Student: A glycine sits mid-site on this target, a tail assembly chaperone, leaving a patch of helix with no side chain. The binder is a 67-residue minibinder.

Target: MAKAQLFTLDPKPTFKLPIEIPRPGENEPGKMTFTVRHRPIDEFSQTMQDTERKLSEYDDNDPDGFNVMVEAIMHVAEGWNLPDEFNAENVRRLVVNYPRAFGVFHTSYYLELMGLREKN

Starting binder: SLWDKLSEKEKKKAIAVVEEAVREGLSFEEAEEELEKHGVKLLENSKVFLYMHAVDKVEKERRRERQ

Modelled complex:
């Protein structure tokens, strides 16, 4: 790969987001990598406020609540490195089967945008 | 939701637990464990929003202190 490009005010449109998702009944997390859009922090913050408002309208385990979670992920993510097709149906399978996936994804993304990612 | 069922005292406790976790440099997953230890039972999405609000608050506090 070429050297890192010069700093500009226009970031690359996408970046890779590796995450680790806790698996119920397993000692080791599931590892995967999303391809995510670079959303300006003010836009992402507003989207998360809207998501929080919408989710507050649903009881636990309401199917429409999971649909809101899927929409929030799809707003930011545009692909992943899984063999399964990246689409709303399979993102729903992810959040339903791995209850912590929604949180790990969004907090990892937010920390990356803020430049607060864990590094040594 | 489970959040709406919490008393105001319980909500303040949840917020304080997560804010302290963020100040200590704990990960989101570790902050979730702290909530569990303190008996706070919440859905994943509520914990996400608590964590993100806490990160934003702590970072704003740190910026003001550096001015």
């Amino acid at each position: 790969m070429a050297k890192a490009q010069l700093f500009t005010l226009d970031p690359k449109p996408t970046f890779k987001l590796p995450i680790e998702i806790p698996r119920p009944g397993e000692n080791e997390p599931g590892k995967m990598t999303f391809t995510v859009r670079h959303r300006p922090i003010d836009e992402f913050s507003q989207t998360m406020q809207d998501t929080e408002r919408k989710l507050s309208e649903y009881d636990d385990n309401d199917p429409d609540g999971f649909n809101v979670m899927v929409e929030a992920i799809m707003h930011v993510a545009e692909g992943w490195n899984l063999p399964d097709e990246f689409n709303a149906e399979n993102v729903r399978r992810l959040v339903v089967n791995y209850p912590r996936a929604f949180g790990v994804f969004h907090t990892s993304y937010y920390l990356e945008l803020m430049g607060l990612r864990e590094k040594n | 939701s489970l959040w709406d069922k919490l008393s105001e005292k319980e909500k303040k406790k949840a917020i304080a637990v997560v804010e302290e976790a963020v100040r200590e440099g704990l990960s989101f997953e570790e902050a979730e464990e702290e909530l569990e230890k303190h008996g706070v039972k919440l859905l994943e999405n509520s914990k996400v929003f608590l964590y993100m609000h806490a990160v934003d608050k702590v970072e704003k506090e740190r910026r003001r202190e550096r001015q």

Tutor: That is target G103, which binder F28, E44 and V48 lie against. Every structure and change in binding here is predicted, not measured.

Student: If L2Y/Y51E were the only difference from the start, would binding stay the same?

Tutor: No, it is predicted to decrease. Binder Y51 rests on target T107 and L111, while L2 has no steady contact. The variant cannot be placed reliably; a carboxylate may suit that leucine poorly, but the two changes are not separated.

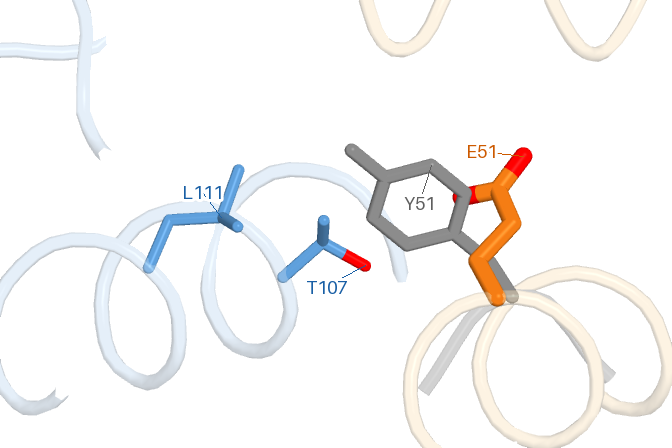
Y51E beside target T107 and L111, with the old side chain gray, the new one orange and target residues blue. Only one of the repeated predictions is pictured each time, with dashes for its possible hydrogen bonds; a bond that most other predictions lack is treated as absent in the text.

Student: How does D56L stack up against the working design?

Tutor: Roughly level in predicted binding, so the start stays. Either side chain only grazes target Y110 from helix 3, probably leaving leucine little to bury.

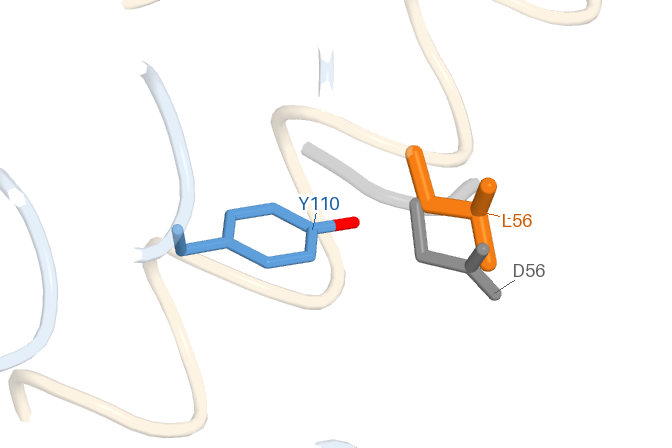
D56L beside target Y110.

Student: Tell me what V48Q/E59Y does to affinity.

Tutor: It lowers predicted affinity sharply. Binder V48 covers target F102 and G103, and E59 meets target L116. No dependable complex emerges afterward. Glutamine may be too long and polar for the close approach to glycine, though E59Y could contribute.

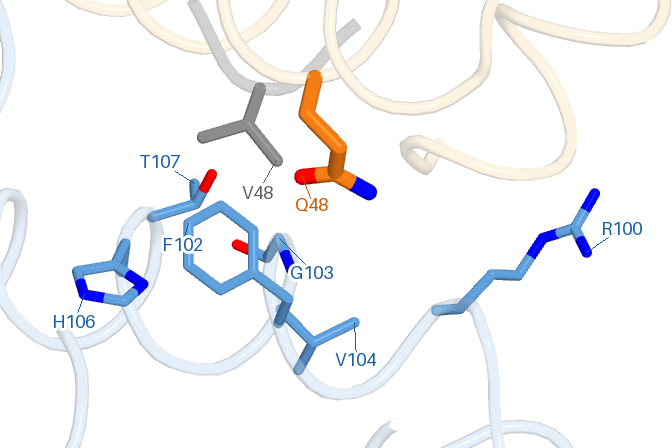
V48Q near target F102, G103 and T107.

Student: Does F49M outperform the working design?

Tutor: Yes, by a wide predicted margin, and it is kept. The helix 3 phenylalanine touches target M48, T51, E52 and L55; methionine lies along target M48, Q49 and E52. Binder N45 and S46 gain hydrogen bonds to target E52, suggesting that a flexible chain lets the helix seat better than a rigid ring does.

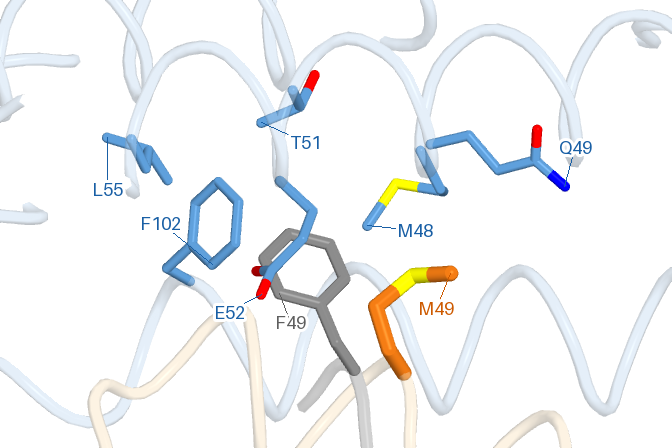
F49M among target M48, Q49, T51, E52 and L55.

Student: Is the M52W/E59V variant a weaker or stronger partner?

Tutor: Much weaker, the prediction says. Binder M52 nestles among target F44, M48 and Y110, and E59 meets target L116. The variant has no trustworthy placement, so crowding by tryptophan is only a guess.

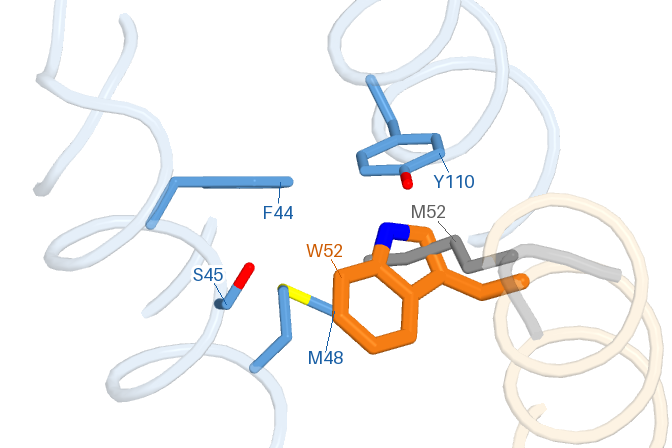
M52W near target F44, M48 and Y110.

Student: With F28W/V55L, would binding hold steady?

Tutor: No, it is expected to fall steeply. On helix 2, position 28 still touches target G103, V104 and T107; on helix 3, position 55 keeps target Y110 and L111. Other contacts shift, with binder Y51 losing target L111, so the added bulk may disturb the fit.

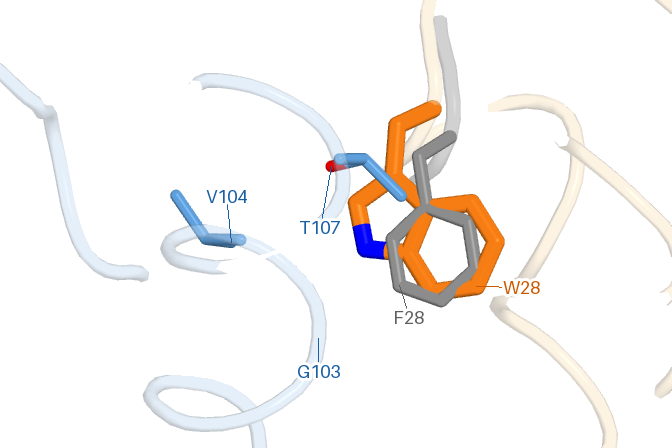
F28W against target G103, V104 and T107.

Student: How does Y51K compare?

Tutor: Far behind in predicted binding. Tyrosine covers target T107 and L111, whereas lysine only brushes the threonine. This step isolates position 51 and suggests that its broad ring matters.

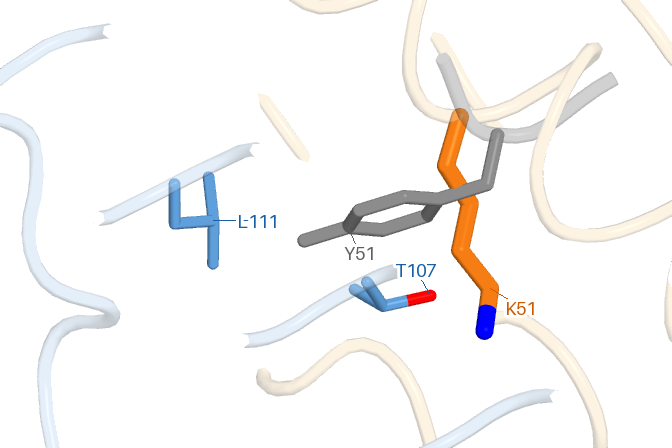
Y51K beside target T107 and L111.

Student: What does R23E/E44Y do to affinity?

Tutor: It greatly lowers computed affinity. Binder R23, on helix 1, has no lasting contact, while E44 lies on target F102 and G103. Without a reliable model of this complex, contacts cannot explain the drop.

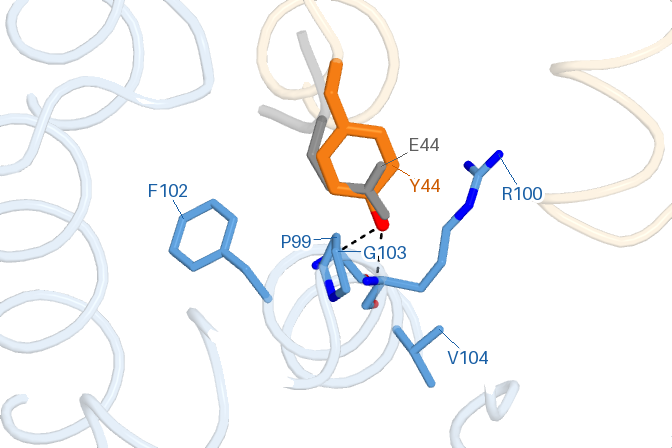
E44Y near target P99, R100, F102 and G103.

Student: Is it fair to say L2M/Y51A beats the working design?

Tutor: No, it is predicted to underperform badly, with no convincing bound arrangement. Binder L2 only skims target D60, so removing the ring from target T107 and L111 seems the likelier cause.

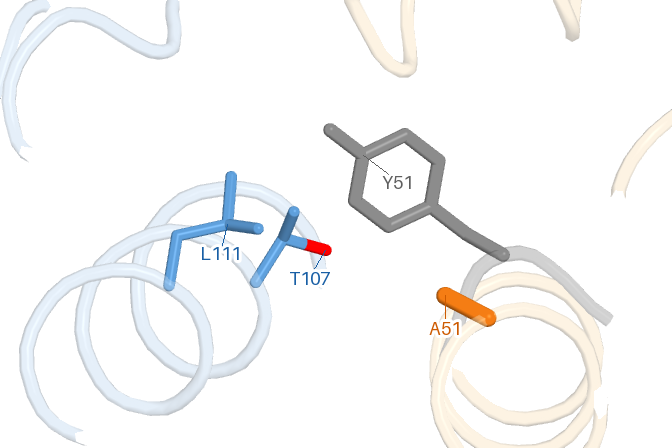
Y51A beside target T107 and L111.

Student: Does E29V/N45I make a weaker or stronger partner?

Tutor: Stronger, as modelled, and both changes carry forward. On helix 2, V29 keeps target P22 but lets go of target V104. Binder I45 retains asparagine's contacts with target E52, L55 and F102, although positions 45 and 46 lose their hydrogen bonds to that glutamate. A nonpolar side chain beside leucine and phenylalanine may more than repay this, but neither change is tested alone.

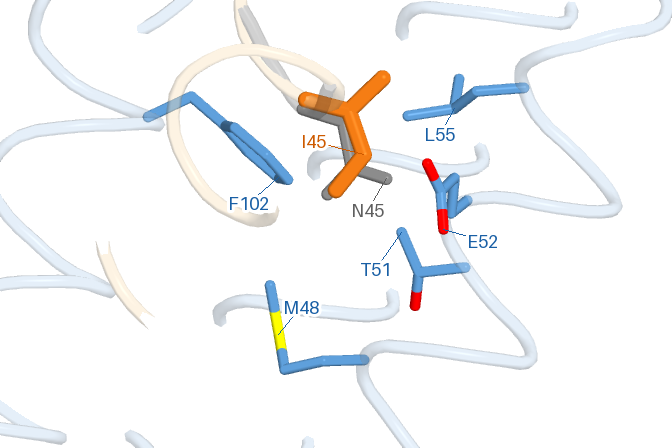
N45I among target E52, L55 and F102.

Student: If E44Y were the only difference, would binding be unchanged?

Tutor: No, predicted binding decreases. Tyrosine keeps target F102 and G103 and adds hydrogen bonds to the backbone of target P99, R100 and G103. However, binder V48 comes off target G103 and T107, so the new bonds may cost central packing.

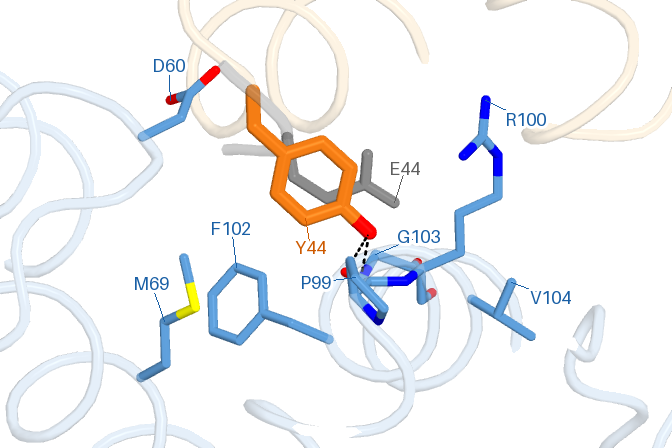
E44Y near target D60, P99, R100, F102 and G103.

Student: Where does S27K/M52K stand?

Tutor: Behind the working design, by prediction. Loop residue 27 gains a contact with target E118. Binder K52 keeps target Y110 and hydrogen-bonds to target S45, but gives up target F44 and M48, probably a poor trade in such nonpolar surroundings.

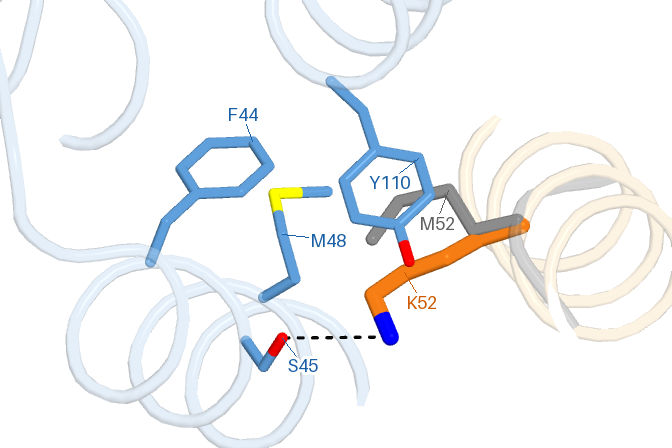
M52K near target F44, S45, M48 and Y110.

Student: Tell me how I45L affects affinity.

Tutor: It lowers modelled affinity. Leucine keeps target E52, L55 and F102 and adds T51, yet binder M49 loses target E52 and binder M52 loses target M48. Moving one branch point apparently unsettles neighbors along the helix.

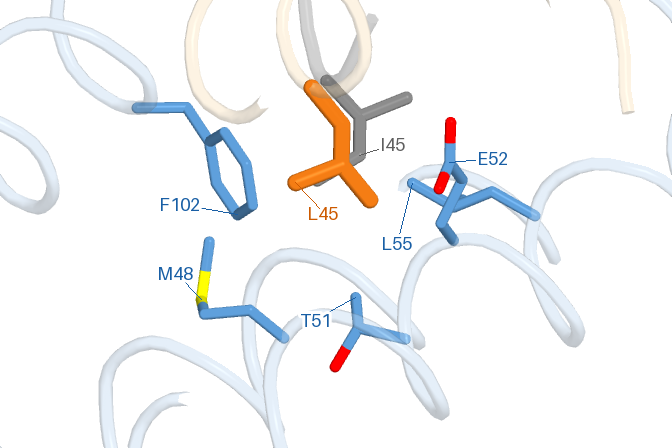
I45L among target T51, E52, L55 and F102.

Student: Does S1D/Y51N outperform the working design?

Tutor: No, its predicted binding is far poorer. The binder's first residue loses target S56. Binder N51 hydrogen-bonds to target T107 but no longer reaches target L111. As elsewhere at this position, losing the ring looks costly, though S1D may share the blame.

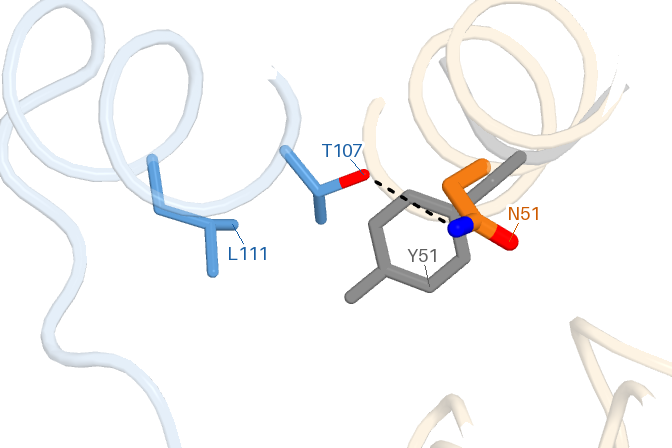
Y51N beside target T107 and L111.

Student: Is M52Y/D56L weaker or stronger?

Tutor: Weaker, in the prediction. Binder Y52 leaves target F44 and M48 and lies on target Y110, L111 and M114, while L56 swaps a glancing touch of target Y110 for M114 and L116. D56L alone is about neutral in the earlier step, which points toward tyrosine fitting methionine's space poorly.

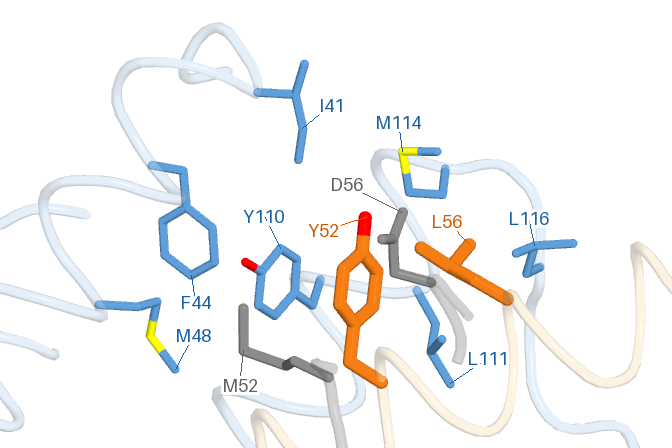
M52Y/D56L near target F44, M48, Y110, M114 and L116.

Student: Would E33D/S46E leave binding the same?

Tutor: No, it is predicted to increase, and both join the working design. On helix 2, E33 hardly meets target R100, whereas the shorter D33 forms a salt bridge with it as binder E36 loses its own. Binder V29 also gains a backbone hydrogen bond to that arginine. Position 46 only grazes target E52 either way. Better pairing around the arginine is plausible, but the changes are not separated.

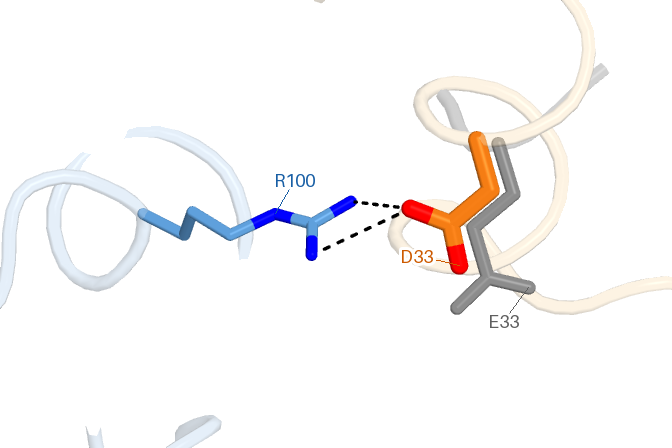
E33D beside target R100.

Student: How does E44Q measure up?

Tutor: About level in computed binding, so E44 stays. Both residues touch target G103 and bond through their backbone to target D60. Glutamine adds contact with target F102 and hydrogen bonds to the backbone of target P99 and G103, perhaps merely replacing bonds to water.

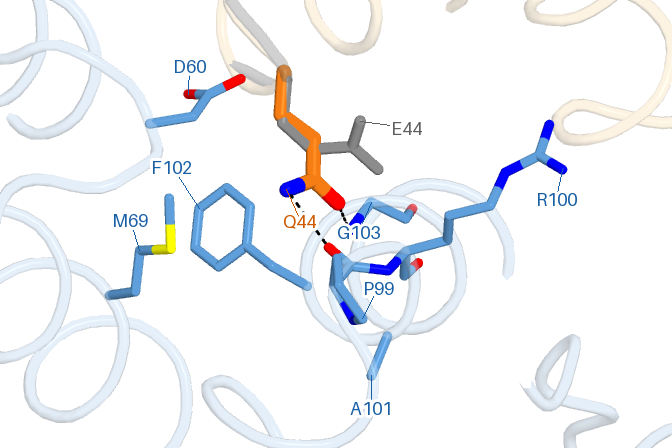
E44Q near target D60, P99, F102 and G103.

Student: What does E44Y/M52I do to affinity?

Tutor: It lowers expected affinity. Binder Y44 again bonds to the target backbone while V48 loses target G103 and T107. Binder I52 keeps only target Y110, seemingly lacking the reach for target F44 and M48. Either change could hurt.

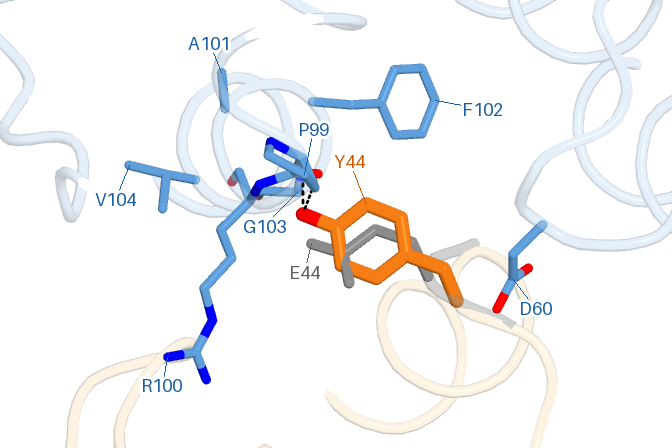
E44Y beside target D60, P99, R100, F102 and G103.

Student: Which design comes out best overall?

Tutor: The one carrying E29V/E33D/N45I/S46E/F49M. It is predicted to bind far better than the start, with a confidently modelled interface.

Its sequence: SLWDKLSEKEKKKAIAVVEEAVREGLSFVEAEDELEKHGVKLLEIEKVMLYMHAVDKVEKERRRERQ

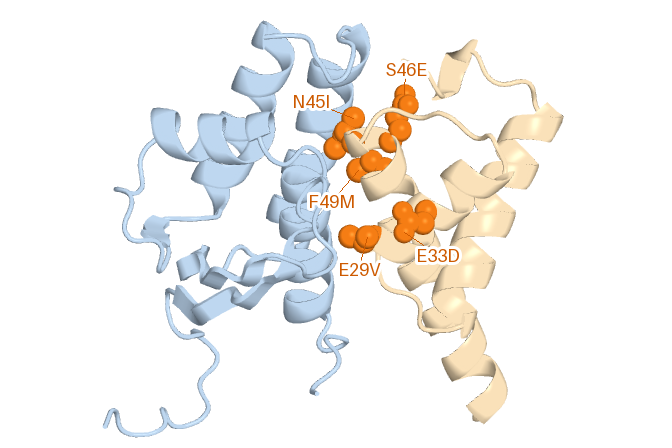
The whole final complex, with the target pale blue, the binder pale orange and side chains that differ from the start as orange spheres.

Student: So what does this target want from a binder?

Tutor: The predictions favor a closely fitted, mostly nonpolar face on helix 3. That means isoleucine at 45 against target L55 and F102, compact valine at 48 over target G103, and flexible methionines at 49 and 52 around target M48. Tyrosine at 51 covers target T107 and L111, with binder V55 alongside. On helix 2, they favor F28 near the glycine and acidic residues at 32 and 33 for target R100, though support for several of these choices comes only from paired changes or modelled contacts.

They disfavor small or charged replacements for the ring at 51, phenylalanine at 49, leucine at 45 and tyrosine at 44. Variants with bulky, branched or charged residues at 52 also fall behind, always alongside another change. Extra hydrogen bonds bring no predicted gain here when central packing is lost.